# Side-chain swaps in a nanobody against a YqgQ family protein

Target, a YqgQ family protein from Savagea: MYIKHELNEMYDVQQLLKQFNIFVYFGDQEADCILMQSELKDLFDSGMLEREDYIRAAAIVRQRLNLIKQEK

Starting nanobody, numbered sequentially along the chain: QVQLQESGGGLVQPGGSLRLSCAASGDTSRIKAMGWYRQAPGHQRELVAVKMGEDTTYYTESVKGRFTISRDNARKMVYLQMNSLKPEDTAVYYCNAYARYGSGGYATVEYYWGQGTQVTVSS

Predicted starting complex, target first:
């Protein structure tokens, strides 16, 4: 299973994914966020990630992705 | 293990088109994303496009509207249609695959790379 920590920023989401040996590294912030969304959903759908943590982590990634798109 | 082989590179005039192909072989059932990077001499390798599932694509800004990535899952192929080519598109283009093996705390991720195919847009 995984160690539950506060989920407040992108670093926390990266640390969460690291617990599942998932390292997002396309080398582009937007592409990395999109992959993170996909991996978080897969973890939730497979029962590896609790709903509360999935909802919070997905919201953090979505917020970051929206900011990246606005700055382009 | 996954092996990737690129093809379709070549010499083309500005405004021309090329279609790159990438064939994946080996244990391809766990590939979650396939894409293209490029590297020009003296520059770092940069992401060009990636396809993650059927409806999710990413393109770097400089190629939006000109390049189209597509994927044939049955044949384990990814394609990059490059239109309206410019001299700054000159680079070695590398196919890339992202795969996830296992589940839960025993999962691993792997990034696979092809050997590259040269695209040269003459000025």
């Amino acid at each position: 299973m995984y160690i539950k920590h506060e989920l407040n920023e992108m670093y926390d989401v990266q640390q969460l994914l690291k617990q599942f040996n998932i390292f997002v590294y396309f080398g582009d912030q937007e592409a990395d966020c999109i992959l993170m969304q996909s991996e978080l959903k897969d973890l939730f759908d497979s029962g590896m990630l609790e709903r509360e943590d999935y909802i919070r982590a997905a919201a953090i990634v979505r917020q970051r992705l929206n900011l990246i798109k606005q700055e382009k | 293990q996954v092996q990737l082989q690129e093809s379709g590179g070549g010499l083309v005039q500005p405004g021309g088109s090329l279609r790159l192909s990438c064939a994946a072989s080996g244990d391809t059932s766990r590939i979650k994303a396939m894409g293209w990077y490029r590297q020009a001499p003296g520059h770092q390798r940069e992401l060009v496009a990636v396809k993650m599932g059927e409806d999710t694509t990413y393109y770097t800004e400089s190629v939006k509207g000109r390049f189209t990535i597509s994927r044939d899952n049955a044949r384990k192929m990814v394609y990059l249609q490059m239109n309206s080519l410019k001299p700054e598109d000159t680079a070695v283009y590398y196919c890339n695959a992202y795969a996830r093996y296992g589940s839960g705390g025993y999962a691993t991720v792997e990034y696979y790379w092809g050997q590259g195919t040269q695209v040269t847009v003459s000025s």

All structures and binding effects here were computed, and none should be taken as an experimental finding.

## Y98A+T108S

Y98A+T108S, both in the nanobody's CDR3, gave a large predicted loss against the starting design. Tyr98 had packed against target Phe26, Leu35 and Glu39 and hydrogen-bonded to Glu39, while Thr108 only grazed target Asn21. The variant could not be placed reliably. Losing the ring was a plausible cause, though the swaps were not separated.

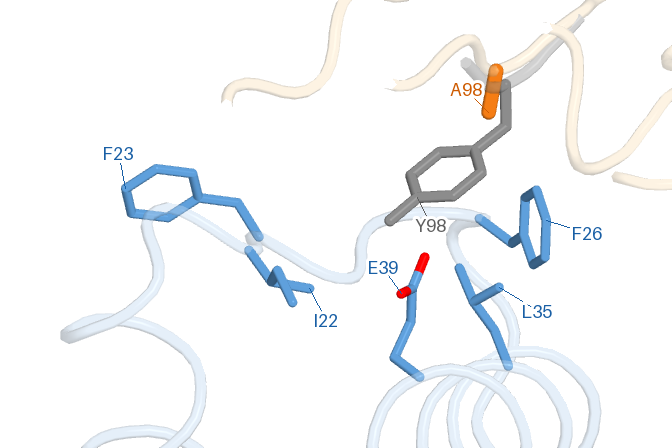
Y98A overlaid on the earlier pose near target Phe26, Leu35 and Glu39, with the old side chain gray, the new orange and target residues blue. Throughout, dashed lines are the polar contacts of just the one model drawn; only those that persist from model to model count as bonds in the text.

## Y111R

Y111R, also in CDR3, was predicted to weaken binding. Tyr111 had lain against target Tyr25 and Phe26 and hydrogen-bonded to the backbone of Phe23 and Tyr25. Arginine kept only the bond to Tyr25, suggesting that a flexible, charged chain was a poor substitute for a ring on this aromatic patch.

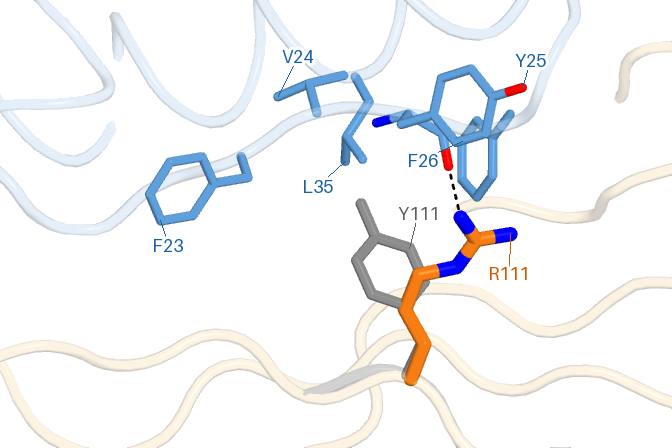
Y111R beside target Phe23, Tyr25 and Phe26.

## Y98R+T108L

With Y98R+T108L, computed binding fell sharply. No dependable pose emerged, so the new contacts were unknown. Arginine could in principle pair with target Glu39, but that possibility did not rescue this design.

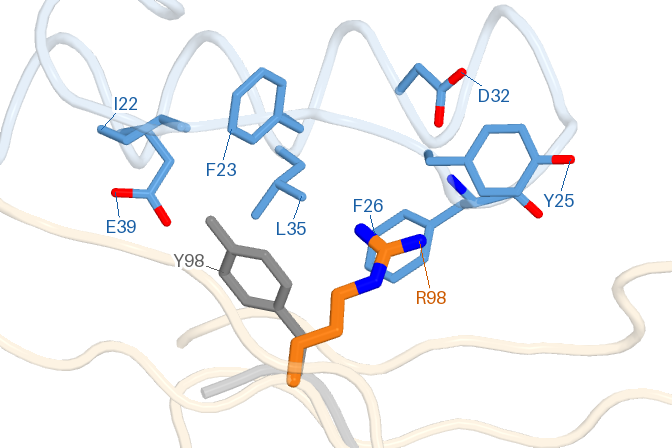
Y98R overlaid on the earlier pose near target Phe26, Leu35 and Glu39.

## Y106S

The CDR3 swap Y106S was predicted to be harmless. Tyr106 had no persistent contact with the target, and serine merely brushed target Asn21, so this ring apparently contributed little. The starting design remained the current lead.

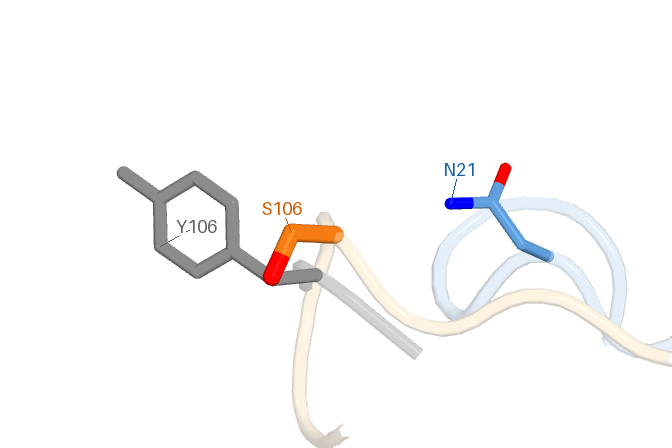
Y106S near target Asn21.

## Y58L+Y98L

Y58L+Y98L was predicted to be very harmful. In CDR2, Tyr58 had hydrogen-bonded to target Asp28 and packed against Asp28, Glu30 and Ala31. Leucine preserves hydrophobic character but offers neither a flat ring nor a hydroxyl. The variant's placement was uncertain, and the loss could not be divided between the two tyrosines.

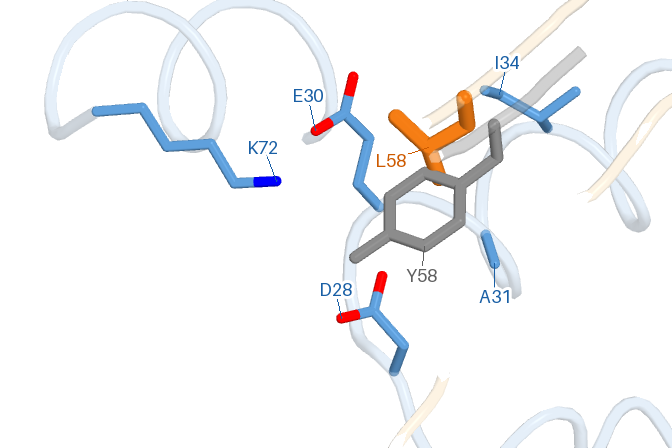
Y58L near target Asp28, Glu30 and Ala31.

## A33L

Computed binding went down with A33L in CDR1. Ala33 had scarcely reached target Phe26, whereas leucine packed against it. Nanobody Leu47 also gained contact with target Asp28, and nanobody Met52 with target Ser38. These added contacts did not explain the loss.

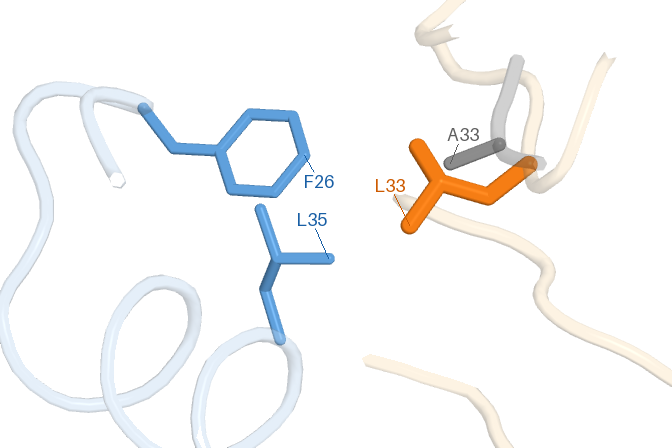
A33L beside target Phe26 and Leu35.

## Y106R

Y106R left predicted binding about level and was not kept. Like serine, arginine only skimmed target Asn21, consistent with a position lying outside the working interface.

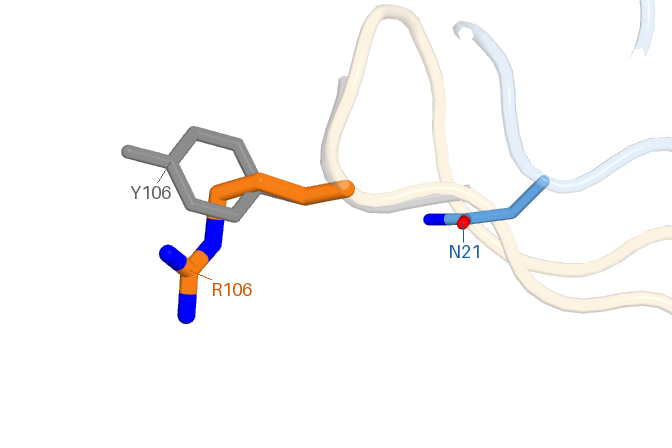
Y106R near target Asn21.

## A107S

A107S in CDR3 brought a predicted gain and became the current lead. Ala107 had hydrogen-bonded through its backbone to target Asn21. Serine preserved that bond and added one to the backbone of target Phe20. Its small hydroxyl probably helped fasten CDR3 to the target without needing much room.

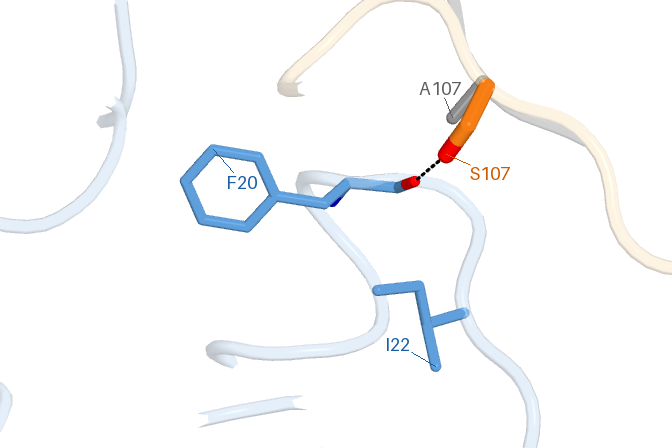
A107S beside target Phe20 and Ile22.

## V50T+Y98K

A large predicted loss followed V50T+Y98K. Val50 in CDR2 had packed against target Phe26, as had Tyr98, so both swaps put polar groups where nonpolar surfaces had met that ring. This may have been costly, but no reliable pose was available to show it.

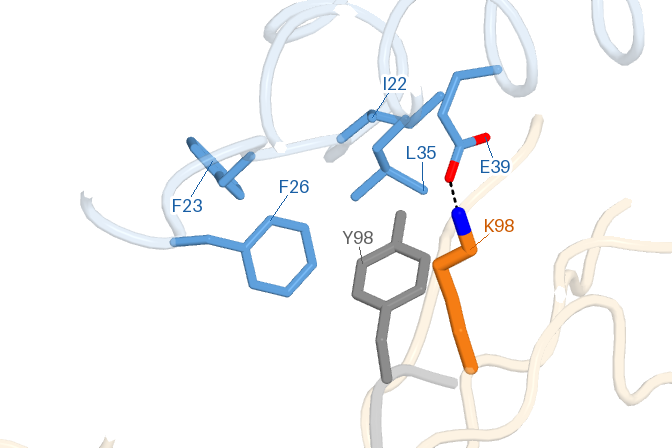
Y98K near target Phe26, Leu35 and Glu39.

## V50M+G104Y

V50M+G104Y was predicted to be neutral and was not carried forward. Met50 kept the contact with target Phe26 and reached Ala31. In CDR3, Gly104 had grazed target Phe20 and Met48, while tyrosine packed against Ser46 and Met48. Nanobody Met52, however, lost contact with Phe26, so gains and losses may have cancelled.

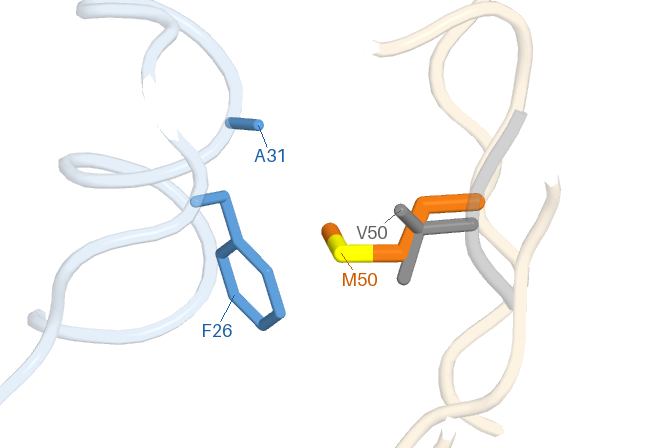
V50M beside target Phe26 and Ala31.

## S107G

S107G was predicted to be harmful. Glycine lost the hydrogen bonds to target Phe20 and Asn21, staying only loosely near them, and nanobody Arg100 stopped packing against target Glu39. With no side chain and more backbone freedom, glycine probably loosened the loop that serine had secured.

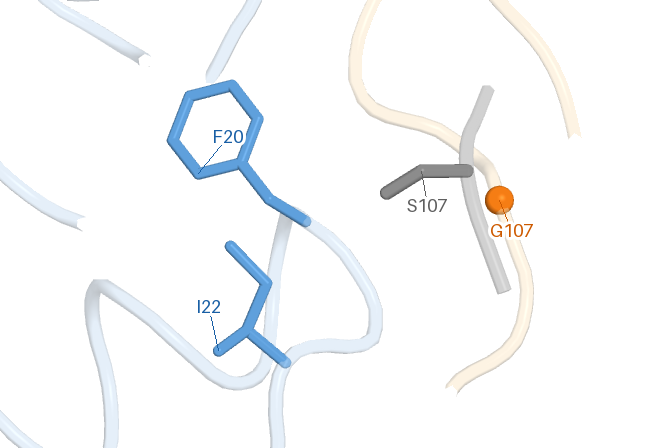
S107G beside target Phe20 and Ile22.

## Y98W

Computed binding dropped steeply with Y98W. Tryptophan still packed against target Phe26, Leu35 and Glu39, but exchanged the hydrogen bond to Glu39 for one to the backbone of Phe23. Nanobody Met52 and Tyr111 both lost contact with Phe26. This lone swap suggested that the site needed tyrosine's particular shape and hydroxyl, with even another aromatic ring fitting poorly.

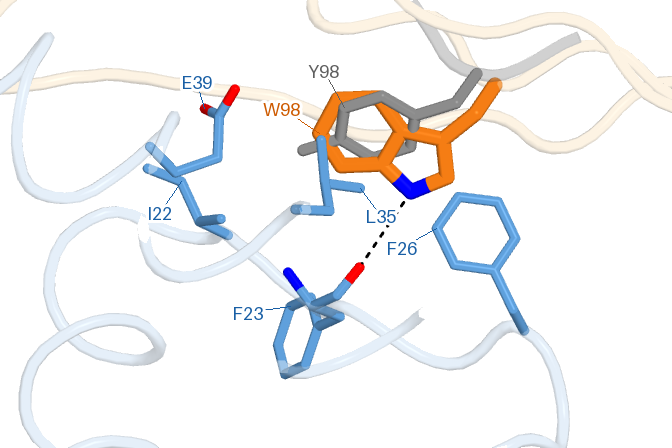
Y98W among target Phe23, Phe26, Leu35 and Glu39.

## M52I+G105L

M52I+G105L was predicted to strengthen binding greatly and became the current lead, with Ser107 retained. In CDR2, isoleucine kept methionine's contacts with target Phe26, Ile34 and Leu35. In CDR3, Gly105 had only brushed target Phe20 and Met48, whereas leucine packed against Met1, Tyr2, Gln19 and Phe20 and made a backbone hydrogen bond to Asn21. Nanobody Leu47 also met target Asp28, and nanobody Tyr58 reached target Ile34.

Burying more nonpolar surface at position 105 and stiffening the side chain at 52 could both have helped, but neither swap was tested alone.

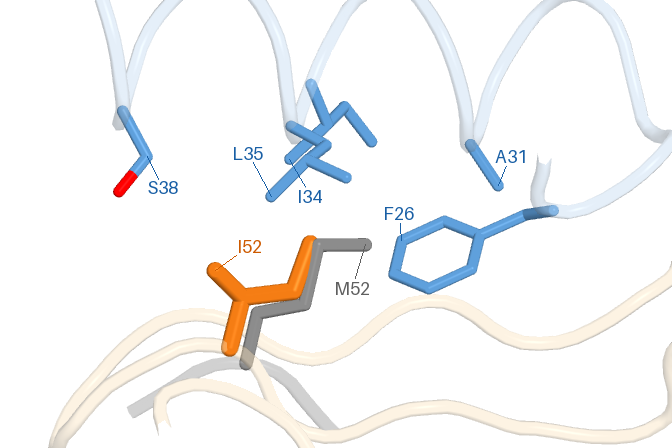
M52I beside target Phe26, Ile34 and Leu35.

## R100L

R100L in CDR3 made little predicted difference, and the current lead kept arginine. Leucine maintained the packing against target Ile22 but gave up the salt bridge to Glu39. The charge seemed dispensable here, perhaps because nanobody Lys32 already paired with that acid.

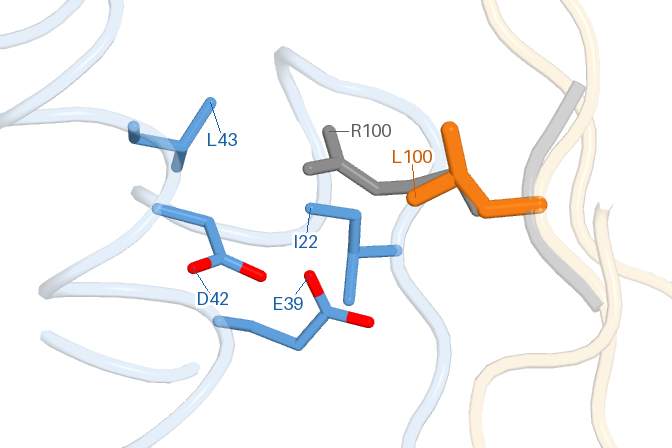
R100L near target Ile22, Glu39 and Asp42.

## K32R

Computed binding went up with K32R in CDR1, and the swap joined the current lead. Lys32 had formed salt bridges with target Glu39 and Asp42 and packed against Glu39. Arginine retained these and packed against Asp42 too, its broad guanidinium group probably spanning the acids better. Nanobody Arg100 also gained a salt bridge to Asp42, and nanobody Thr56 a contact with target Ile34.

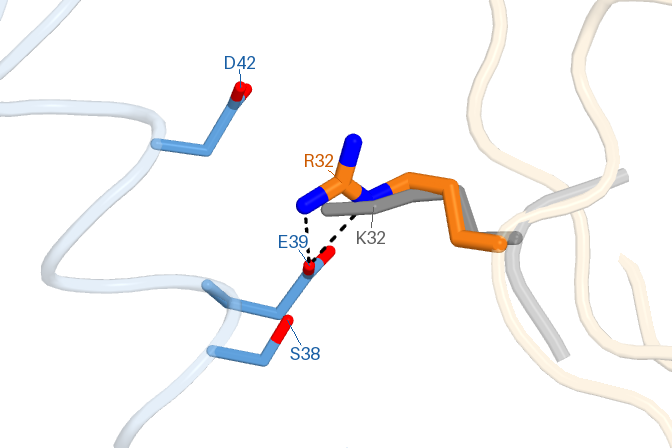
K32R beside target Ser38, Glu39 and Asp42.

## Y98I+Y106Q

Y98I+Y106Q produced a large predicted loss. Ile98 touched target Phe26 but lacked tyrosine's contacts with Leu35 and Glu39, including the hydrogen bond. Gln106, like Tyr106, barely reached target Asn21. Nanobody Leu47 gained contact with Phe26, but nanobody Arg32 lost its packing on Glu39 and Asp42, and Arg100 its salt bridge to Asp42. Position 98 was the likelier cause, given the earlier tolerance at 106.

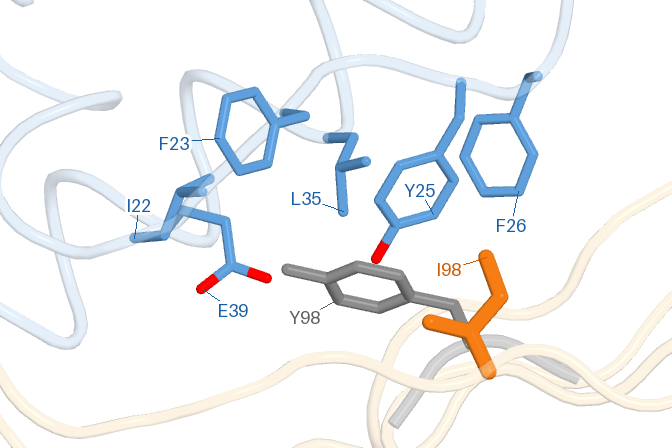
Y98I near target Phe26, Leu35 and Glu39.

## What the target wants from a binder

The best design carried K32R+M52I+G105L+A107S, with a large predicted gain over the start and a confidently modelled interface.

Final sequence: QVQLQESGGGLVQPGGSLRLSCAASGDTSRIRAMGWYRQAPGHQRELVAVKIGEDTTYYTESVKGRFTISRDNARKMVYLQMNSLKPEDTAVYYCNAYARYGSGLYSTVEYYWGQGTQVTVSS

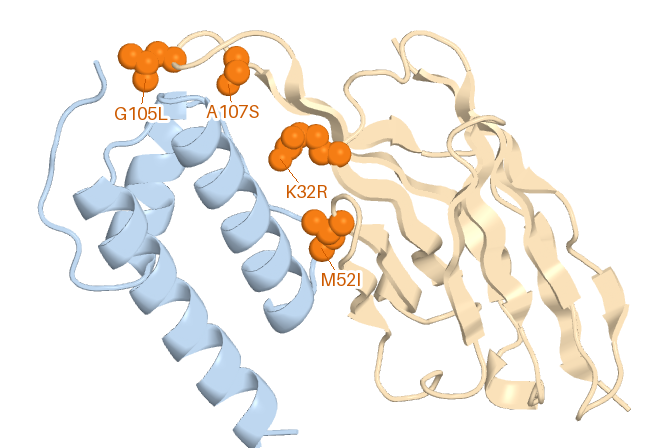
The final complex, with the target pale blue, the nanobody pale orange and changed side chains as orange spheres.

The predictions favored nonpolar and aromatic packing around target Phe26, Ile34 and Leu35, supplied by nanobody Tyr37, Val50, Ile52, Tyr58, Tyr98 and Tyr111. The tyrosines also provided hydrogen bonds: Tyr98 to target Glu39, Tyr58 to Asp28, and Tyr37 and Tyr111 to the target backbone. Every design that replaced Tyr98 suffered a large predicted loss.

At the target's acidic Glu39 and Asp42, the models preferred arginine to lysine at nanobody position 32, while position 100 tolerated leucine in the Lys32 design. Along target Phe20 and Asn21, they favored a small hydrogen-bonding serine at nanobody position 107 and, as a pair with Ile52, a hydrophobic leucine at 105. Position 106 accepted very different side chains.

The predictions argued against replacing Tyr98, putting arginine at 111, enlarging Ala33 to leucine or reducing Ser107 to glycine. Extra contacts alone did not ensure a predicted gain, and the favored swaps preserved existing hydrogen bonds and salt bridges while adding to them.